The target is a nitroreductase family deazaflavin-dependent oxidoreductase from Actinomycetes.

Target sequence: MQVARAIATVNKYVTNRVQGLWAWLIPPWAVVHHTGRTSGRAFRTPIVGFRTPQGFAIPMLYGPESQWVKNLVAAGGGEIQRGGKRYEFTGPRVISSSDITAKGIAGVYTRSAATALVGTIGRAV

Starting minibinder sequence: MTFKEAQKVYVKGYIGAVKAHKEKDLEKMKKYAREMYQTKNVFGIKVPEEEFVNSLIEDIKEAQ

Structure prediction before any mutation:
Amino acid sequence: MQVARAIATVNKYVTNRVQGLWAWLIPPWAVVHHTGRTSGRAFRTPIVGFRTPQGFAIPMLYGPESQWVKNLVAAGGGEIQRGGKRYEFTGPRVISSSDITAKGIAGVYTRSAATALVGTIGRAV
Amino acid sequence: MTFKEAQKVYVKGYIGAVKAHKEKDLEKMKKYAREMYQTKNVFGIKVPEEEFVNSLIEDIKEAQ
Repeated sequence: MQVARAIATVNKYVTNRVQGLWAWLIPPWAVVHHTGRTSGRAFRTPIVGFRTPQGFAIPMLYGPESQWVKNLVAAGGGEIQRGGKRYEFTGPRVISSSDITAKGIAGVYTRSAATALVGTIGRAV
Repeated sequence: MTFKEAQKVYVKGYIGAVKAHKEKDLEKMKKYAREMYQTKNVFGIKVPEEEFVNSLIEDIKEAQ
């Protein structure tokens, strides 16, 4: 998919001028790696995600019936790729966006969706 | 507007807003934040423009 390449292009541009800002201050874009719950195939989906007191939150900006959500829940997790690193993502659960503590731009994304997928981001792979 | 074009617009506006903050120029910060808001449909931003603008300015102030 060309979306992952578009994210990598922005990372390169940001790295050349403002390397420390990109991951958390400019749309906190990441890629979730998930496994098809029926097919067993690997998929990559670009998402917006950020740390909160409730865990690592991924607002469901493109609708509540997204396949990547169902795949992650069925598998009990997957991987989050951001800033050039991949992390375990475990214990995903769907919660209301109103239950997430987020300020500023993270709050904008949270309030832009009714629900979010929340889980634990683990050690880098 | 493509995803790639939207990312460029968003990043350019953010850099401009950060520079404007360092210059203590609030109106220029708002101008750049409004330019960033043009990407709302690509990135799924559904809050009103002024809420986005104010949230961005708050973020930049706290990140400094």

All structures and binding effects described here are computed predictions, and none has been measured.

## Candidate 1: V11N

V11N merits attention because it leaves predicted binding about where it was. The binder's V11, in helix 1, rests against target V14 and I26. Asparagine keeps the I26 contact and hydrogen bonds to target W29 and the backbone of A23. Helix 1 also gains packing, but binder K46 loses its hydrogen bond to target L61, so the changes may cancel. The starting design remains the template, the best design so far.

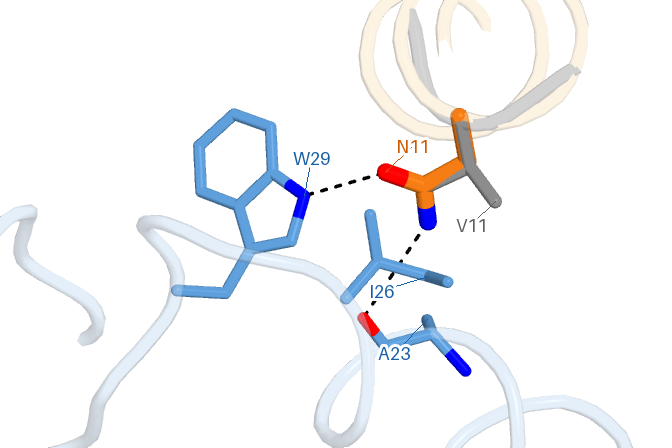
V11N (old side chain gray, new orange) with target A23, I26 and W29 (blue), the old binder overlaid on the new pose. Each close-up shows one of several predicted models, with close polar atoms joined by dashes; the text goes by what most predictions agree on, which may be fewer bonds.

## Candidate 2: F3W

Under F3W, predicted binding is impaired. The binder's F3, early in helix 1, has no consistent target contact, and the tryptophan variant cannot be placed reliably. The larger ring may be hard to accommodate, but no lost contact explains the result.

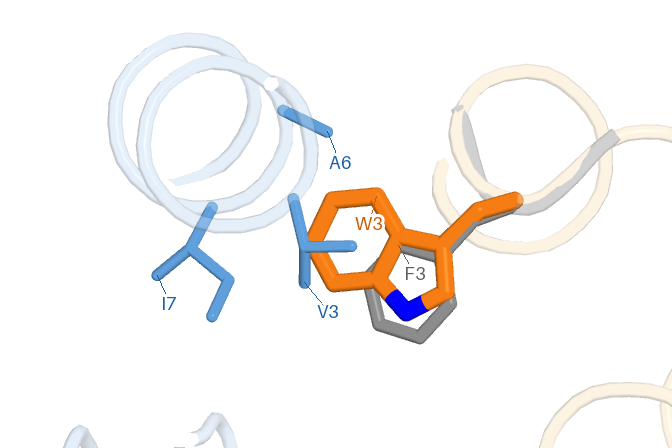
F3W overlaid on the earlier pose, near target V3, A6 and I7.

## Candidate 3: S55A

Relative to the template, S55A is predicted to favor complex formation. Both side chains, in helix 3, lie against target G104, while binder V11 loses contact with target I26. Alanine favors helices and has no hydroxyl to bury, which plausibly suits a close approach to glycine. This candidate becomes the template.

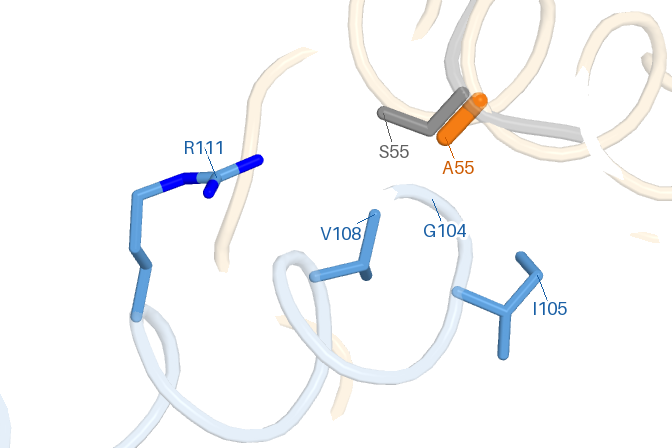
S55A with target G104, I105, V108 and R111.

## Candidate 4: I45S/K46Y

With I45S/K46Y, the modelled binder ends up binding far worse. In the template's loop, I45 meets target Y109, while K46 hydrogen bonds to the backbone of target L61 and, through its own backbone, to S112. No dependable pose emerges for the variant. Lost hydrophobic packing or a bulky tyrosine could be responsible, and the two cannot be separated.

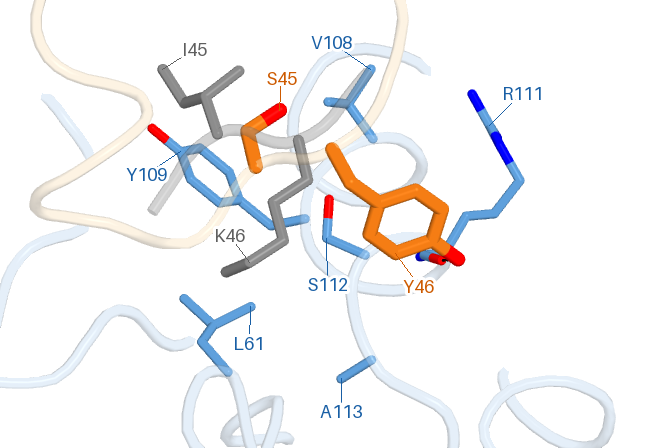
I45S/K46Y with target L61, Y109, S112 and their neighbors.

## Candidate 5: V47D

The prediction for V47D is that it hurts binding severely. The binder's loop residue V47 sits against target V108, and with aspartate the binder's placement becomes uncertain. Pressing a carboxylate onto a nonpolar side chain probably removes its water without offering a polar partner.

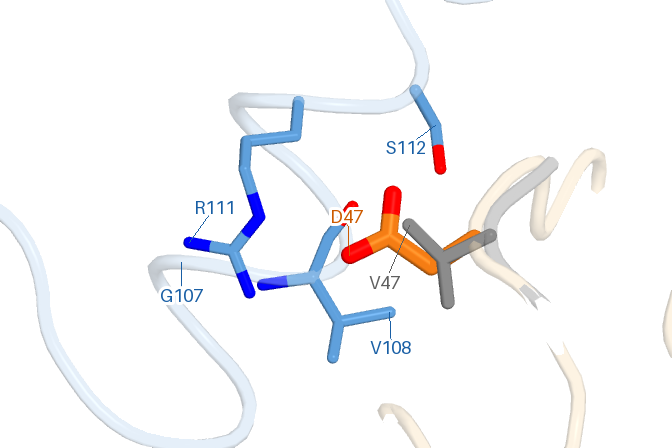
V47D overlaid on the earlier pose, with target G107, V108, R111 and S112.

## Candidate 6: V11N/F43L

V11N/F43L merits attention because it improves predicted binding. In the template, both V11 and helix 2 residue F43 touch target W29. Leucine retains that contact, while asparagine hydrogen bonds to W29 and touches target I26. The binder shifts, and its F3 and Q7 reach target W24. V11N alone was neutral, but on an earlier template, so neither swap can take sole credit. Both are carried forward.

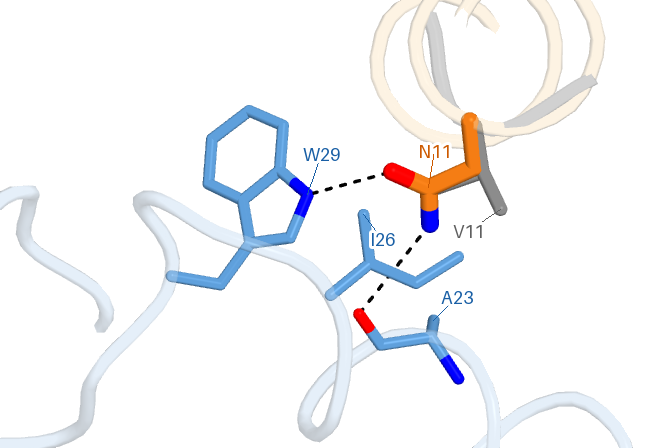
V11N with target A23, I26 and W29, the old binder overlaid on the new pose.

## Candidate 7: D59V

Under D59V, predicted binding is greatly impaired. The binder's D59, in helix 3, lies against target G104 and I105 and hydrogen bonds to the I105 backbone. A valine side chain cannot accept that bond, which may explain why the variant finds no convincing pose.

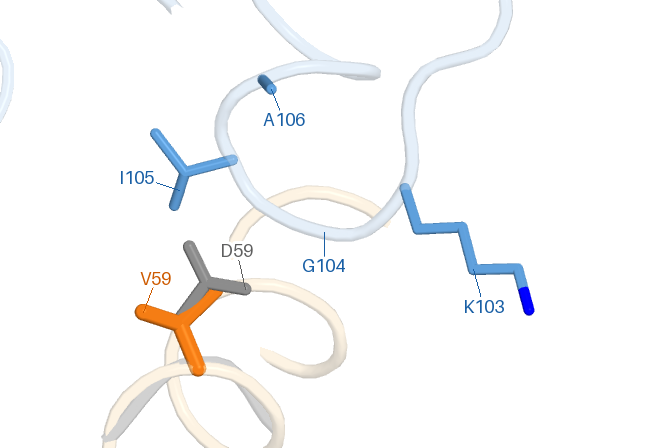
D59V overlaid on the earlier pose, with target K103, G104, I105 and A106.

## Candidate 8: A55D

Relative to the template, A55D is expected to strongly disfavor complex formation. The binder's A55 fits against target G104 and I105, whereas aspartate leaves the complex poorly defined. Since serine is accommodated and alanine preferred, this site seems to have little tolerance for added bulk or charge.

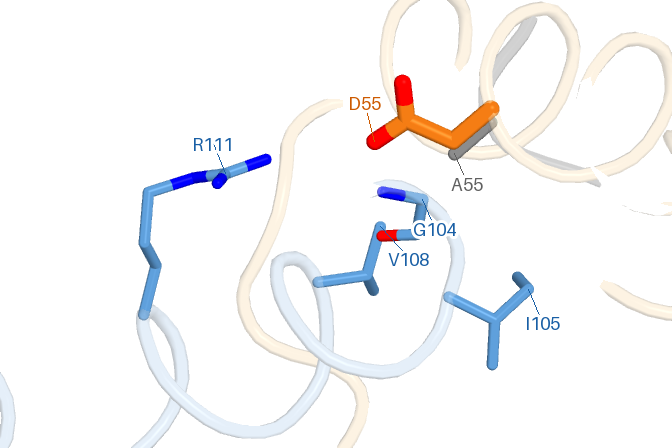
A55D overlaid on the earlier pose, with target G104, I105, V108 and R111.

## Candidate 9: I15L

As for I15L, the modelled binder ends up binding about as well as before. Either side chain, in helix 1, touches target I26, suggesting that this hydrophobic contact is indifferent to where the chain branches. The template keeps I15.

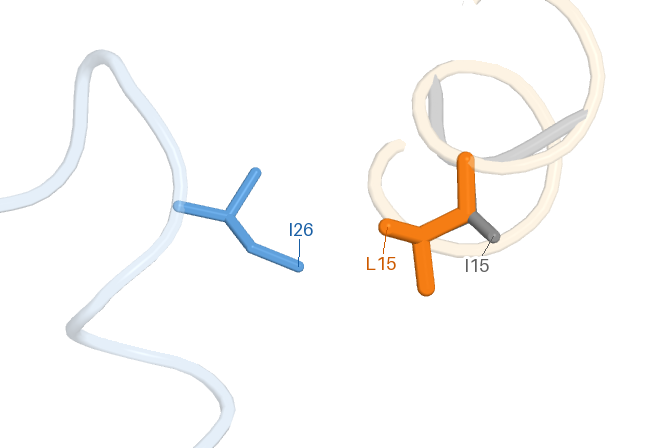
I15L with target I26, the old binder overlaid on the new pose.

## Candidate 10: E51K/D59M

The prediction for E51K/D59M is that it hurts binding badly. In helix 3, binder E51 forms a salt bridge with target R111, and D59 bonds to the backbone of target I105. The variant has no trustworthy pose. Lysine would face a like charge and methionine would give up the hydrogen bond, so either swap could account for the loss.

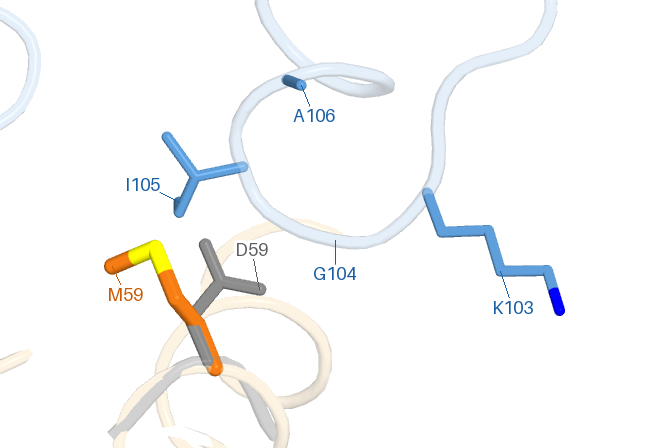
D59M overlaid on the earlier pose, with target K103, G104, I105 and A106.

## Candidate 11: Y10K

Y10K merits attention because it greatly improves predicted binding. The binder's Y10, in helix 1, lies against target P28 and W29 and hydrogen bonds to Y109, whereas lysine only grazes target I26, W29 and Y109. Binder N11 also loses its bond to target W29, and binder Y14 its contact with target I26.

In exchange, binder F3 and Q7 reach target L25, and binder K4 reaches target W24. Removing the ring may let the start of helix 1 settle more closely, so a side chain with good contacts of its own can still hold its neighbors back. Y10K joins the template.

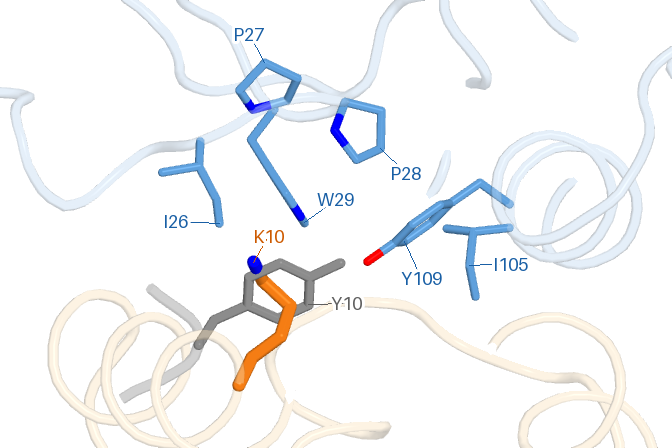
Y10K with target I26, P28, W29, Y109 and their neighbors.

## Candidate 12: K4E

Under K4E, predicted binding is preserved. The binder's K4, in helix 1, rests on target W24, and glutamate keeps that contact while adding target L21. Tolerance of a charge reversal suggests that the contact relies on the aliphatic portion both side chains share. The template retains K4.

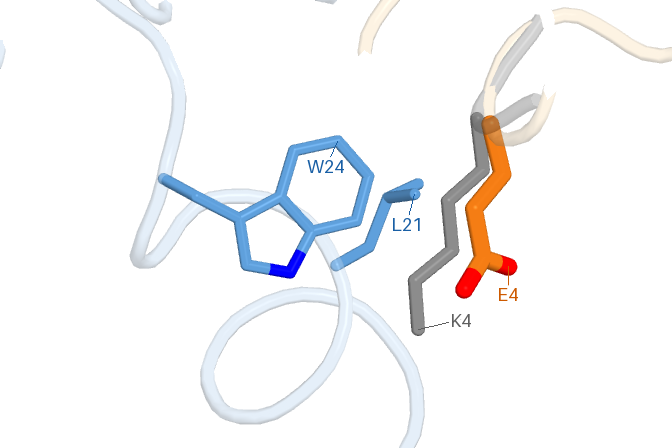
K4E with target L21 and W24.

## Candidate 13: G44R

Relative to the template, G44R is predicted to strongly disfavor complex formation. The binder's loop glycine only brushes target L61, Y62 and S112. Arginine lies against the first two and hydrogen bonds to L61 and S112, but the pose moves: binder F3 loses target L25, and binder Q7 loses both W24 and L25. The local gains apparently cost more valuable packing in helix 1.

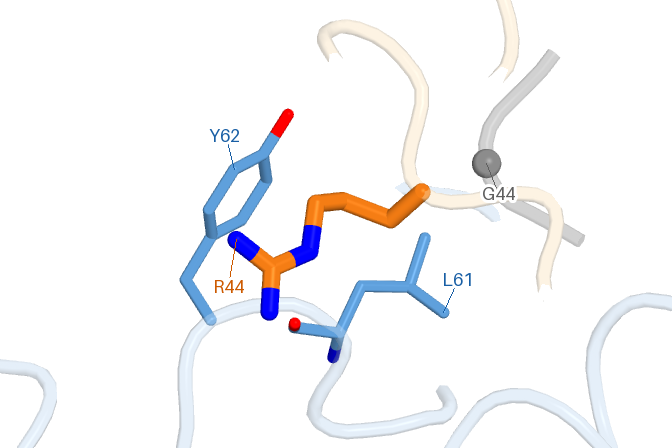
G44R with target L61 and Y62.

## Candidate 14: D59L

With D59L, the modelled binder ends up binding far worse. Leucine resembles aspartate in shape but cannot reproduce its hydrogen bond to the backbone of target I105, and no reliable pose results. Together with D59V, this suggests that nonpolar packing cannot replace the carboxylate.

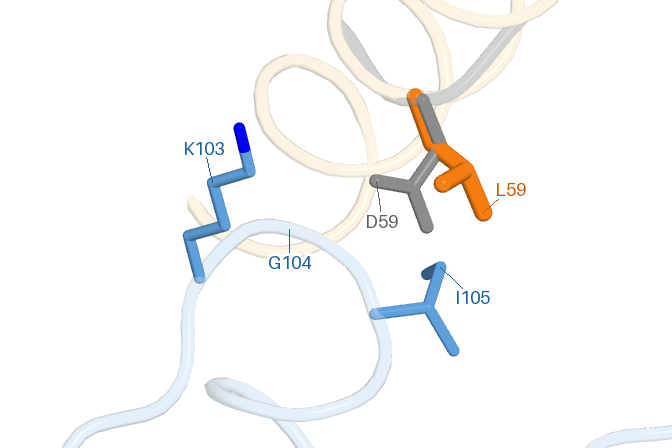
D59L overlaid on the earlier pose, with target K103, G104 and I105.

## Candidate 15: N11I

The prediction for N11I is that it hurts binding greatly. In the current template, N11 hydrogen bonds to the backbone of target W24 and touches I26. Isoleucine contacts target W22 and I26 but forfeits the bond, while binder F3 and Q7 lose target L25 and binder K4 loses target W24. The asparagine may therefore help hold helix 1 in position.

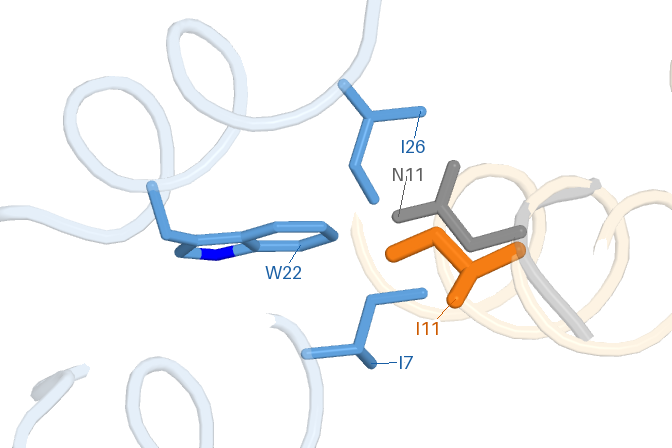
N11I with target I7, W22 and I26, the old binder overlaid on the new pose.

## Candidate 16: L56F

L56F merits attention because it impairs predicted binding. Both leucine and phenylalanine, in helix 3, contact target I105, so the contacts do not explain the decline. The larger, rigid ring may simply fit less well, and the template keeps L56.

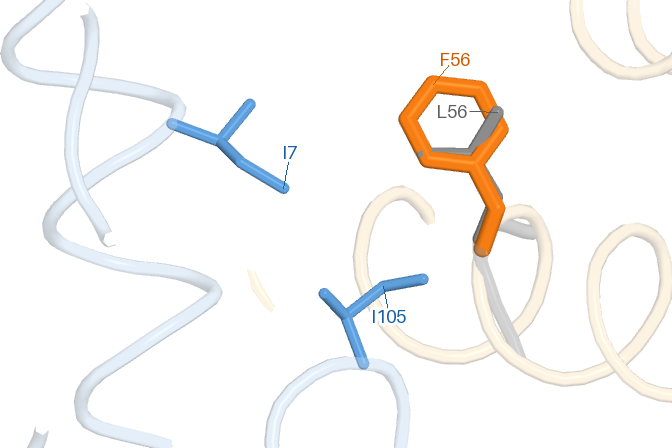
L56F with target I7 and I105, the old binder overlaid on the new pose.

## Candidate 17: K4Q/N11V

Under K4Q/N11V, predicted binding is severely impaired. Glutamine trades packing against target W24 for a glancing contact with W22, and valine keeps target I26 but lacks the bond to W24. Binder F3 and Q7 also lose W24, and F3 loses target L25.

The results for K4E and N11I point toward N11V as the cause, although it is not isolated here. Valine and asparagine were about equal in the starting design, so the value of N11 appears to depend on the other swaps present. The template is unchanged.

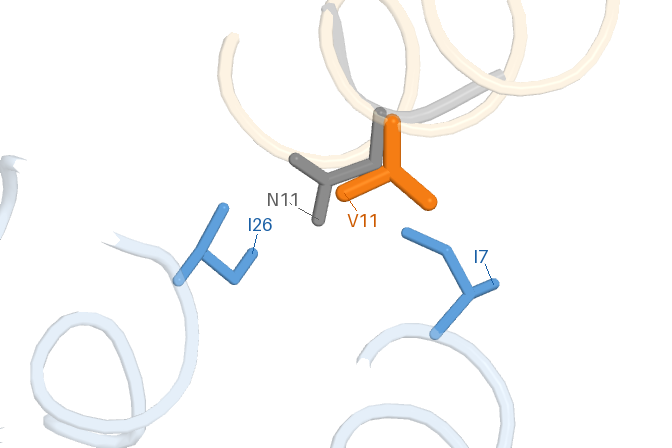
N11V with target I7 and I26, the old binder overlaid on the new pose.

## The resulting design

The best design is candidate 11, which carries Y10K/V11N/F43L/S55A. It has a confidently modelled interface and is predicted to bind far better than the starting design.

Final sequence: MTFKEAQKVKNKGYIGAVKAHKEKDLEKMKKYAREMYQTKNVLGIKVPEEEFVNALIEDIKEAQ

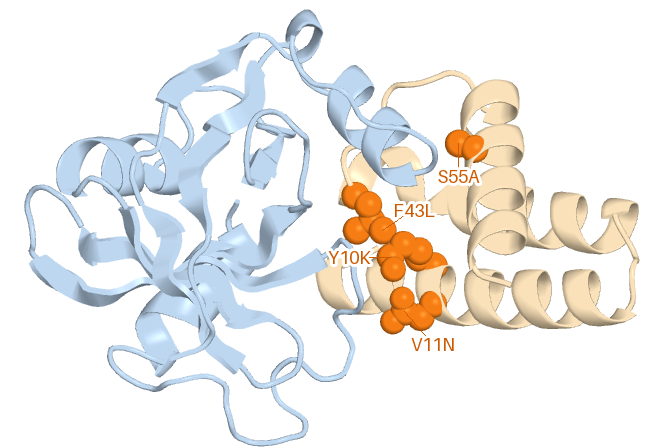
The whole final complex, with the target pale blue, the binder pale orange and side chains that differ from the start as orange spheres.

The predictions favor a binder whose helix 3 fits closely against the target from G104 to R111. This calls for a small residue at binder position 55, with alanine the best tried, for leucine over phenylalanine at 56, and for aspartate at 59 to bond with the backbone of target I105. Binder F52 adds packing and E51 pairs with target R111, though neither was varied alone.

In the binder's loop, hydrophobic I45 and V47 cover target Y109 and V108, and glycine is preferred to arginine at 44. Binder K46 and the backbone of V42 supply hydrogen bonds to target L61, S112 and Y62. Along the target's nonpolar stretch from W24 to W29, the favored arrangement has packing from binder F3, Q7 and L43, a hydrogen-bonding asparagine at 11, and lysine in place of tyrosine at 10. Binder positions 4 and 15 tolerate the single swaps tried.

The predictions disfavor aspartate at binder position 47 or 55, larger aromatics at 3 or 56, and nonpolar residues at 59 or, in the final arrangement, at 11. They also argue against swaps that gain local contacts while drawing helix 1 away from target W24 and L25.